The target is an archaeal DUF5611 domain-containing protein.

Target sequence: MREYRIKKGHNQDISALIENHFGTKGDIFKGINFEVEGIGKVDMKQEKNFLIVDIEPPKKVYSDPNLIKKWNEFLFEATGMTSKERKKEFGKIKK

Starting antibody Fv, numbered sequentially along each chain: VH: QVQLVQSGAEVKKPGASVKVSCKAFGYTFLAFHIHWVRQAPGQGLEWVGWINPYIGKTNYAQKFQGRVTMTRDTSISTAYMELSRLRSDDTAVYYCARFEILLPFLDIWGQGTMVTVSS VL: DIQMTQSPSSVSASVGDRVTIACRASESVLDYLNWYQQRPGKAPQLLIYAASTLHSGVPSRFSGSGSGTDFTLTINSLQPEDFATYYCQQTHLLPWTFGGGTKLEIK

Predicted structure:
Amino acid sequence: MREYRIKKGHNQDISALIENHFGTKGDIFKGINFEVEGIGKVDMKQEKNFLIVDIEPPKKVYSDPNLIKKWNEFLFEATGMTSKERKKEFGKIKK
Amino acid sequence: QVQLVQSGAEVKKPGASVKVSCKAFGYTFLAFHIHWVRQAPGQGLEWVGWINPYIGKTNYAQKFQGRVTMTRDTSISTAYMELSRLRSDDTAVYYCARFEILLPFLDIWGQGTMVTVSS
Amino acid sequence: DIQMTQSPSSVSASVGDRVTIACRASESVLDYLNWYQQRPGKAPQLLIYAASTLHSGVPSRFSGSGSGTDFTLTINSLQPEDFATYYCQQTHLLPWTFGGGTKLEIK
């Protein structure tokens, strides 16, 4: 599970972003479950200024650079945080 | 600063169980899966399984199914591997390692725990 | 399960030499192949992931190549600290599997 910080002042309808990127409808504040081919089973929920994501990876992993790029684009649109900024946060001691 | 610190060496008799701990420092414990890999003396590396520390879900190699249990305590950022009904061929160094999901590799390894099974 | 075969099982070389280590998968693993270095008495350390990408902090004398079933780790201008055992690992299909290792010894 990863808690992606939503940058202060970044105000996006993440439920709409999920529908646009992945075709799944739902309320992100209640939680949305969906599958992304090549990434796995995704559980996603918003709590205040955090997007909480857990991924169950597939048994077989695909080599598709467009998939990883699209995933990182979604996270940037949802949170306002770049891939580099997100990686730095997970290398820190959790408070 | 980022590290995994494992419990000390253990000597066990055949038929016993062993529980190895792996404490995470310097990173968000819940953000990465923990894998367990073992190495018999003078031998190569063998994957045992993984645990998702957030939900506690596990995946074990078929060879260990029914004898291995992986757990965690999120309050102390610690993963555990318990191996039961020990045999002499379970003698090995047991490693925990941090897994990067989307770029699949094991980037941080614990120092290893020697488990010796002898009568 | 995908079997990983390394060759040679051991190699003797001198400081300054160029060494190549081969890894073959029993079926395609695409580019999902990692290389680890294990010094005596130490845990393995990641060298290369995705067949050819150097992990952060790994010296540029290490390189990886290949895709599908046939992969190579190359060490240019061997240094004293490079005498270790090297393992390949596929991460394309569970269960993940390691090669048997290649021990690099000083001549």

Every structure and outcome here is a computed prediction, with no binding measurements behind it.

## Round 1: heavy-chain Tyr54

Would changing heavy-chain Tyr54 to Met tighten or loosen the grip on the target?

Prediction: Loosen it, considerably. This CDR-H2 tyrosine rests against target Met1 and Asp54, and with methionine the complex cannot be modelled reliably. A flexible chain is probably a poor replacement for the flat ring.

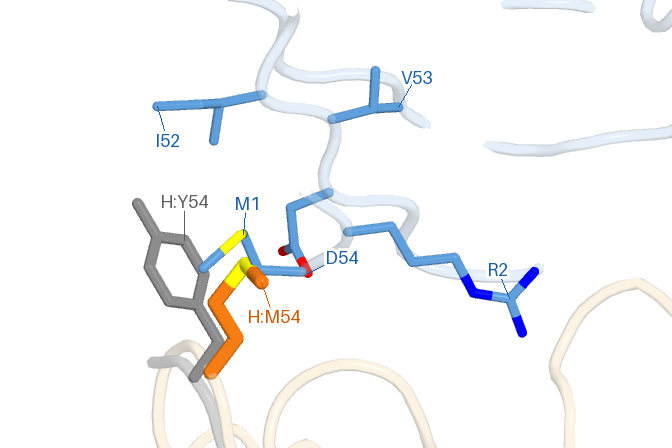
Heavy-chain Tyr54 to Met, overlaid on the earlier pose, with the old side chain gray, the new one orange and target residues including Met1 and Asp54 blue. Throughout, dashed lines are the polar contacts of just the one model drawn; a bond that most other predictions lack is treated as absent in the text.

## Round 2: light-chain Tyr32

Good or bad for binding: light-chain Tyr32 to Asp?

Prediction: Very bad. In CDR-L1, the tyrosine touches target Val61 and hydrogen-bonds to the backbone of target Tyr62. The variant has no convincing bound arrangement, possibly because its new negative charge sits poorly near target Asp64.

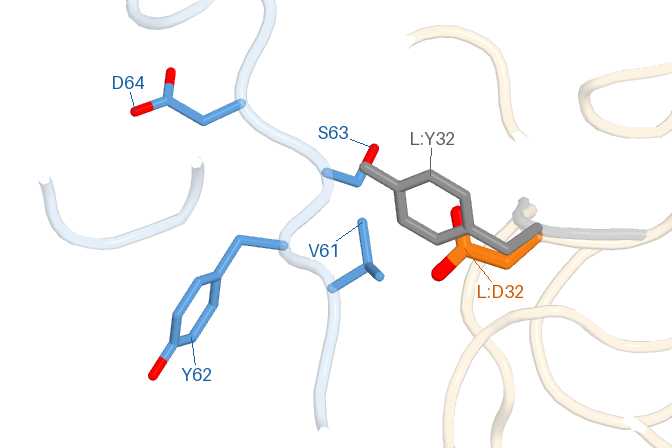
Light-chain Tyr32 to Asp, overlaid on the earlier pose beside target Val61, Tyr62, Ser63 and Asp64.

## Round 3: light-chain Leu30

If you tried light-chain Leu30 to Gln, what would you anticipate for binding?

Prediction: A decline. This CDR-L1 leucine lies against target Ser63, while glutamine leaves the antibody's placement uncertain. The polar amide may be less willing than leucine to give up water for that contact.

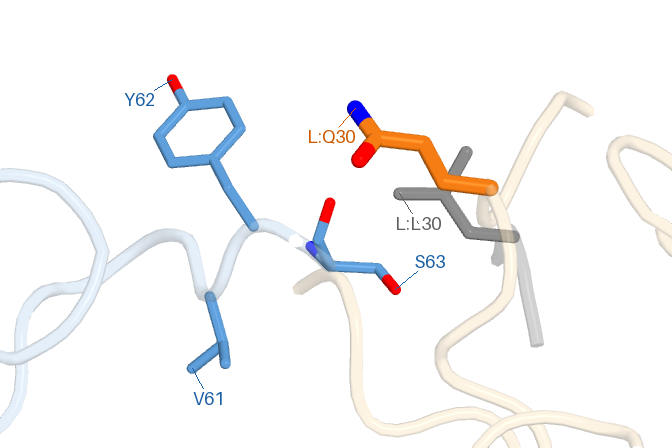
Light-chain Leu30 to Gln, with target Val61, Tyr62 and Ser63.

## Round 4: light-chain Leu93

How does light-chain Leu93 to Ile affect the thermodynamic favourability of binding?

Prediction: It is essentially unaffected. Either isomer in CDR-L3 leans on target Lys60. Heavy-chain Ile101 picks up a contact with target Pro57, but without clear benefit, so the starting design remains the incumbent.

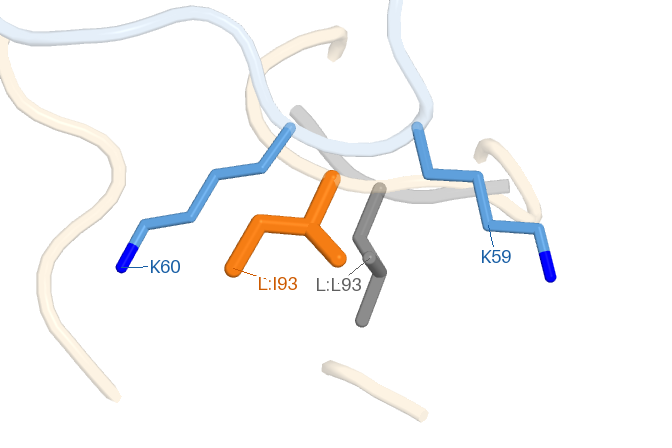
Light-chain Leu93 to Ile, beside target Lys59 and Lys60.

## Round 5: heavy-chain Ala31

Would heavy-chain Ala31 to Asp strengthen or weaken the hold on the target?

Prediction: Weaken it, sharply. This CDR-H1 alanine hydrogen-bonds through its backbone to target Arg2. An acid beside an arginine sounds attractive, yet no dependable bound structure emerges. Perhaps the spot is too confined for a larger, charged group.

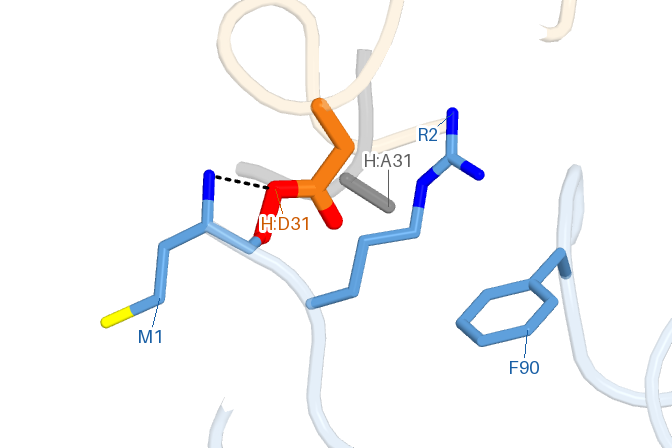
Heavy-chain Ala31 to Asp, near target Met1, Arg2 and Phe90.

## Round 6: heavy-chain Pro104

Is heavy-chain Pro104 to Tyr good or bad for binding?

Prediction: Good. The CDR-H3 proline makes no lasting contact, whereas tyrosine reaches target Pro57 and Val61. Heavy-chain Ala31 also settles against target Arg2. Covering nonpolar surface with a broad ring plausibly explains the gain, and this variant becomes the incumbent.

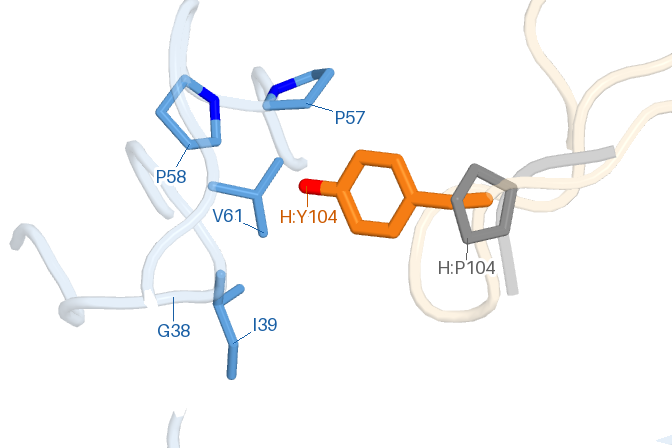
Heavy-chain Pro104 to Tyr, with target Ile39, Pro57, Pro58 and Val61.

## Round 7: heavy-chain Phe99

What would you expect for binding from heavy-chain Phe99 to Leu?

Prediction: A steep decline. Neither residue consistently touches the target from this CDR-H3 position, so contacts do not explain the loss. The phenylalanine, which stays, might support the loop's shape from within.

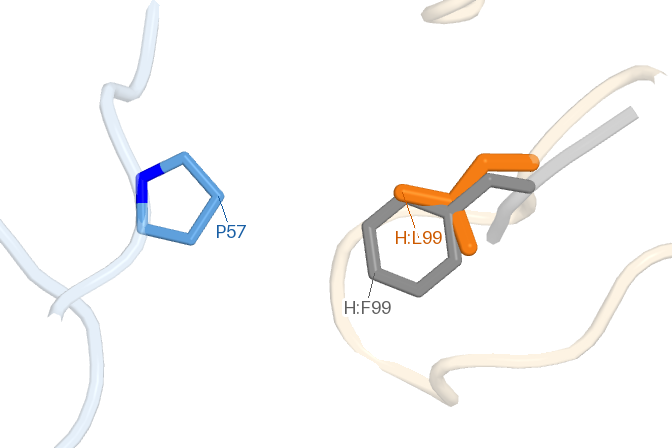
Heavy-chain Phe99 to Leu, shown with target Pro57.

## Round 8: heavy-chain His33

What happens to the favourability of binding on changing heavy-chain His33 to Tyr?

Prediction: It goes up. Both rings at this CDR-H1 position sit against target Pro57, but tyrosine adds a hydrogen bond to the backbone of target Ile55. Its longer reach probably brings the hydroxyl into range without sacrificing packing. The substitution is carried forward.

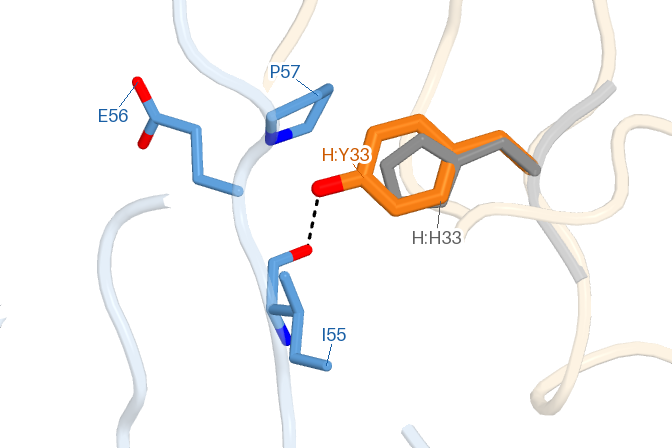
Heavy-chain His33 to Tyr, alongside target Ile55, Glu56 and Pro57.

## Round 9: heavy-chain Phe32

Would heavy-chain Phe32 to Tyr tighten or loosen the grip?

Prediction: Neither, likely. The CDR-H1 phenylalanine only grazes target Arg2 and Phe90. Tyrosine makes fuller contact with that arginine, but this apparently adds little, and the incumbent keeps phenylalanine.

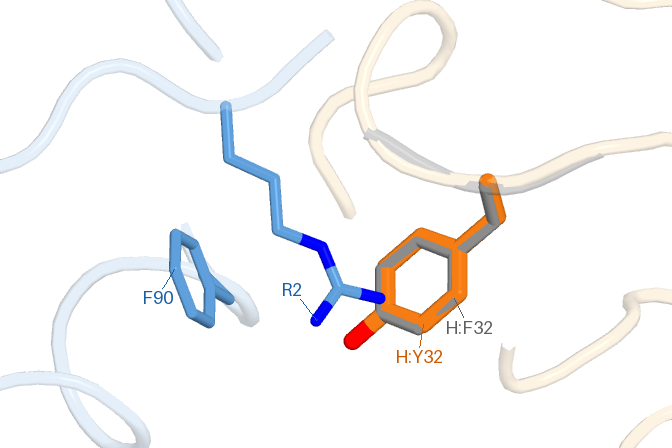
Heavy-chain Phe32 to Tyr, near target Arg2 and Phe90.

## Round 10: heavy-chain Ile55

Good or bad for binding: heavy-chain Ile55 to Lys?

Prediction: Good. The CDR-H2 isoleucine just brushes target Asp54. Lysine lies against it and forms salt bridges with both target Asp43 and Asp54. A long, positively charged side chain appears to suit this acidic strand surface, and the substitution joins the incumbent.

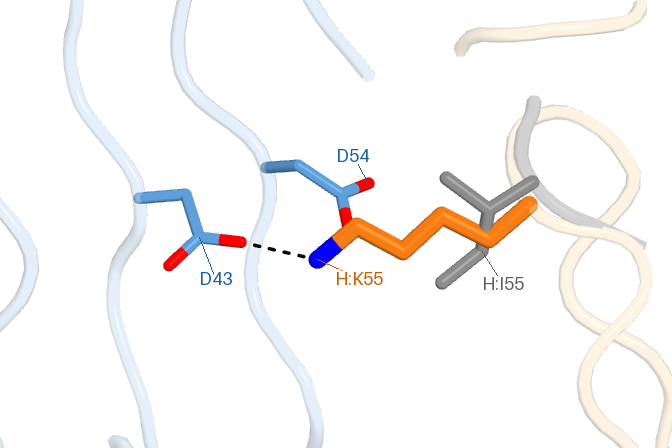
Heavy-chain Ile55 to Lys, with target Asp43 and Asp54.

## Round 11: heavy-chain Leu102

If you changed heavy-chain Leu102 to Pro, how would you expect binding to fare?

Prediction: Much worse. In the incumbent, this CDR-H3 leucine meets Trp71 in a target helix; proline touches target Ile39 and Ile68 instead. Elsewhere, heavy-chain Phe32 and Tyr33 gain packing against target Arg2 and Ile55, respectively, and the backbone of heavy-chain Ile101 hydrogen-bonds to target Arg2. These additions seem unable to offset losing the tryptophan contact, or the constraint proline puts on the loop.

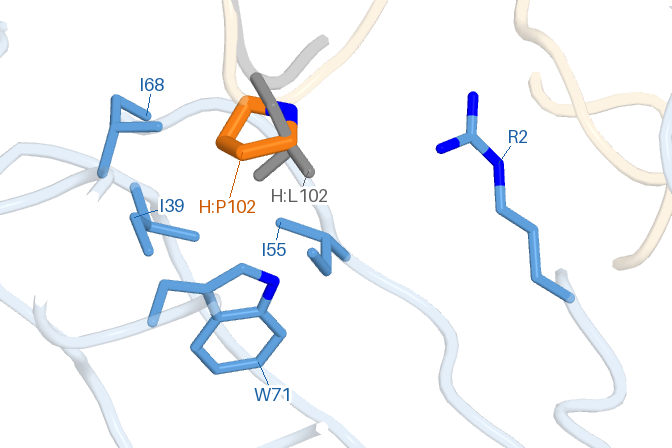
Heavy-chain Leu102 to Pro, among target Ile39, Ile68 and Trp71.

## Round 12: light-chain Tyr32

How is the favourability of binding affected by light-chain Tyr32 to Trp?

Prediction: It hardly moves. This CDR-L1 tyrosine now lies along target Val61, Tyr62 and Ser63. Tryptophan keeps the valine and serine contacts, while heavy-chain Tyr104 regains one with target Pro57. The larger ring offers no evident advantage and is not adopted.

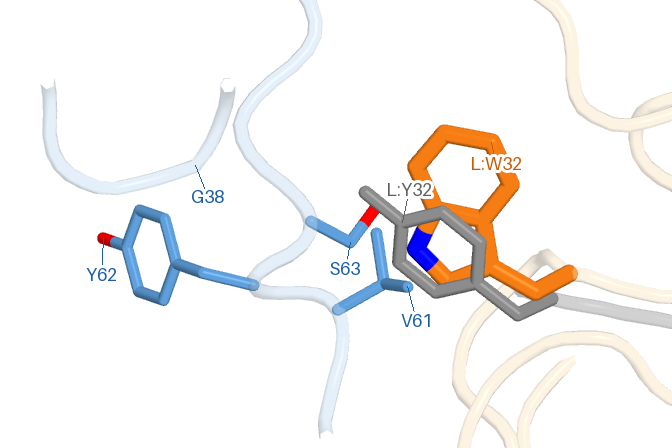
Light-chain Tyr32 to Trp, beside target Val61, Tyr62 and Ser63.

## Round 13: light-chain Tyr32

Would light-chain Tyr32 to Phe make the grip firmer or looser?

Prediction: Probably neither. Phenylalanine preserves the packing against target Val61, Tyr62 and Ser63, suggesting that the hydroxyl is dispensable. The incumbent stands.

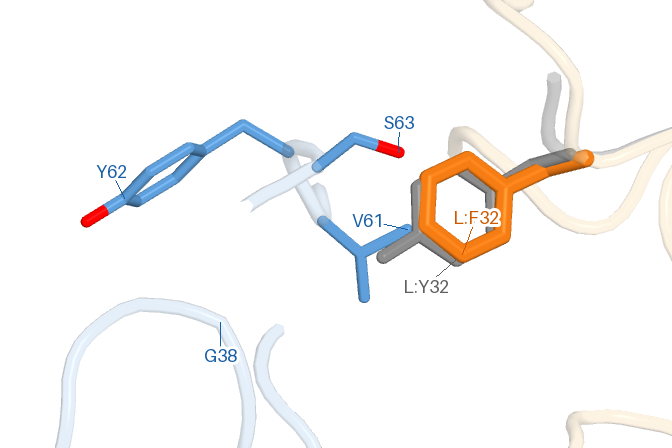
Light-chain Tyr32 to Phe, with target Val61, Tyr62 and Ser63.

## Round 14: light-chain Tyr32

Is light-chain Tyr32 to Arg good or bad for binding?

Prediction: Neither good nor bad. Arginine retains only the contact with target Val61, so the ring's broader packing seems to contribute little. Tyrosine stays.

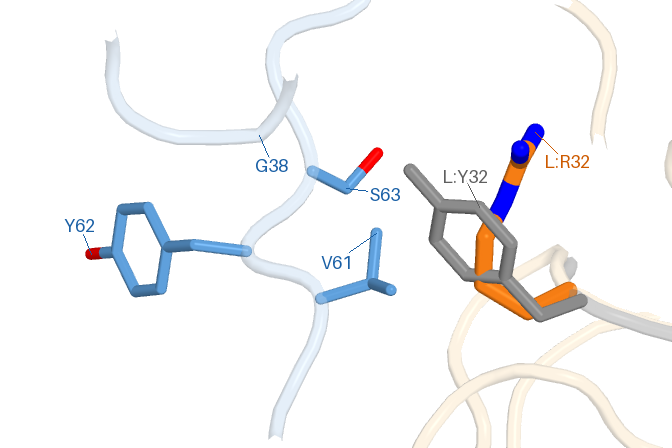
Light-chain Tyr32 to Arg, near target Val61, Tyr62 and Ser63.

## Round 15: light-chain Tyr32

What outcome for binding would you anticipate from light-chain Tyr32 to Ser?

Prediction: Essentially no change. Serine trades the ring's packing for a hydrogen bond to target Ser63, and the incumbent holds. Since even a small residue is tolerated, aspartate's earlier loss more likely reflects its charge than the missing ring. That substitution was made in the starting design, however, so the comparison is imperfect.

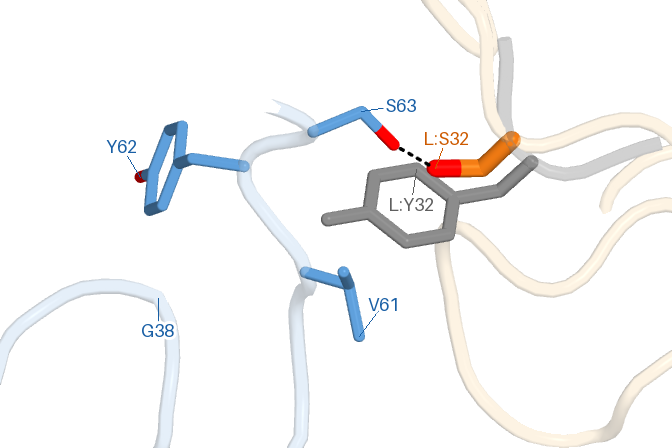
Light-chain Tyr32 to Ser, alongside target Val61, Tyr62 and Ser63.

## Round 16: heavy-chain Glu100

How does heavy-chain Glu100 to Tyr affect the favourability of binding?

Prediction: It goes down a long way. The CDR-H3 glutamate forms a salt bridge with target Arg2, whereas tyrosine only skims that residue and target Lys87. Heavy-chain Trp50 shifts from target Pro57 to Glu56, and heavy-chain Leu30 and Leu102 gain packing against target Met1 and Ile39, respectively. The lost charge pair probably outweighs these rearrangements, and glutamate stays.

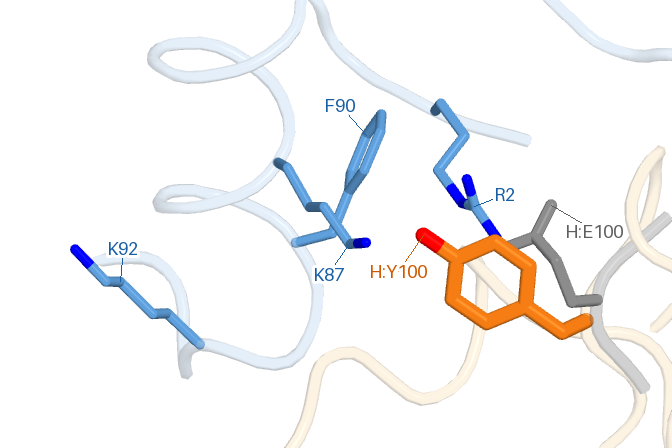
Heavy-chain Glu100 to Tyr, with target Arg2, Lys87, Phe90 and Lys92.

## What this target wants

The best design combines three heavy-chain substitutions: Pro104 to Tyr, His33 to Tyr and Ile55 to Lys. It is predicted to bind far better than the starting antibody, and its interface is modelled with confidence.

Final sequence: VH: QVQLVQSGAEVKKPGASVKVSCKAFGYTFLAFYIHWVRQAPGQGLEWVGWINPYKGKTNYAQKFQGRVTMTRDTSISTAYMELSRLRSDDTAVYYCARFEILLYFLDIWGQGTMVTVSS VL: DIQMTQSPSSVSASVGDRVTIACRASESVLDYLNWYQQRPGKAPQLLIYAASTLHSGVPSRFSGSGSGTDFTLTINSLQPEDFATYYCQQTHLLPWTFGGGTKLEIK

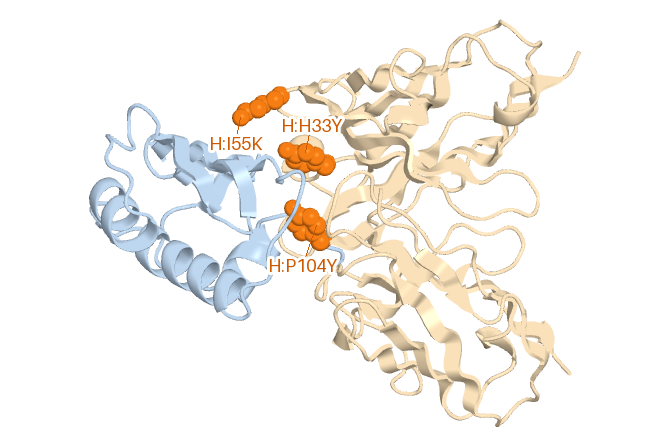
The final complex, with the target pale blue, the antibody pale orange and the side chains that differ from the start as orange spheres.

The predictions favour complementary charges on the heavy chain: Glu100 for target Arg2, and Lys55 for target Asp43 and Asp54. They also favour heavy-chain tyrosines at position 33, against target Ile55 and Pro57; at 54, against target Met1 and Asp54; and at 104, against target Val61. Leucine suits heavy-chain position 102, beside target Trp71.

On the light chain, His92 and Leu94 form backbone hydrogen bonds with target Val61 and Lys59, though neither position was varied. The predictions prefer leucine to glutamine at light-chain position 30, accept leucine or isoleucine at 93, and allow aromatics, arginine or serine at 32.

They disfavour aspartate at light-chain position 32 or heavy-chain position 31, where small alanine does better. Elsewhere in the heavy chain, they argue against proline at 102, tyrosine in place of Glu100, and trading the rings of Tyr54 and Phe99 for methionine and leucine, even though Phe99 has no regular partner on the target.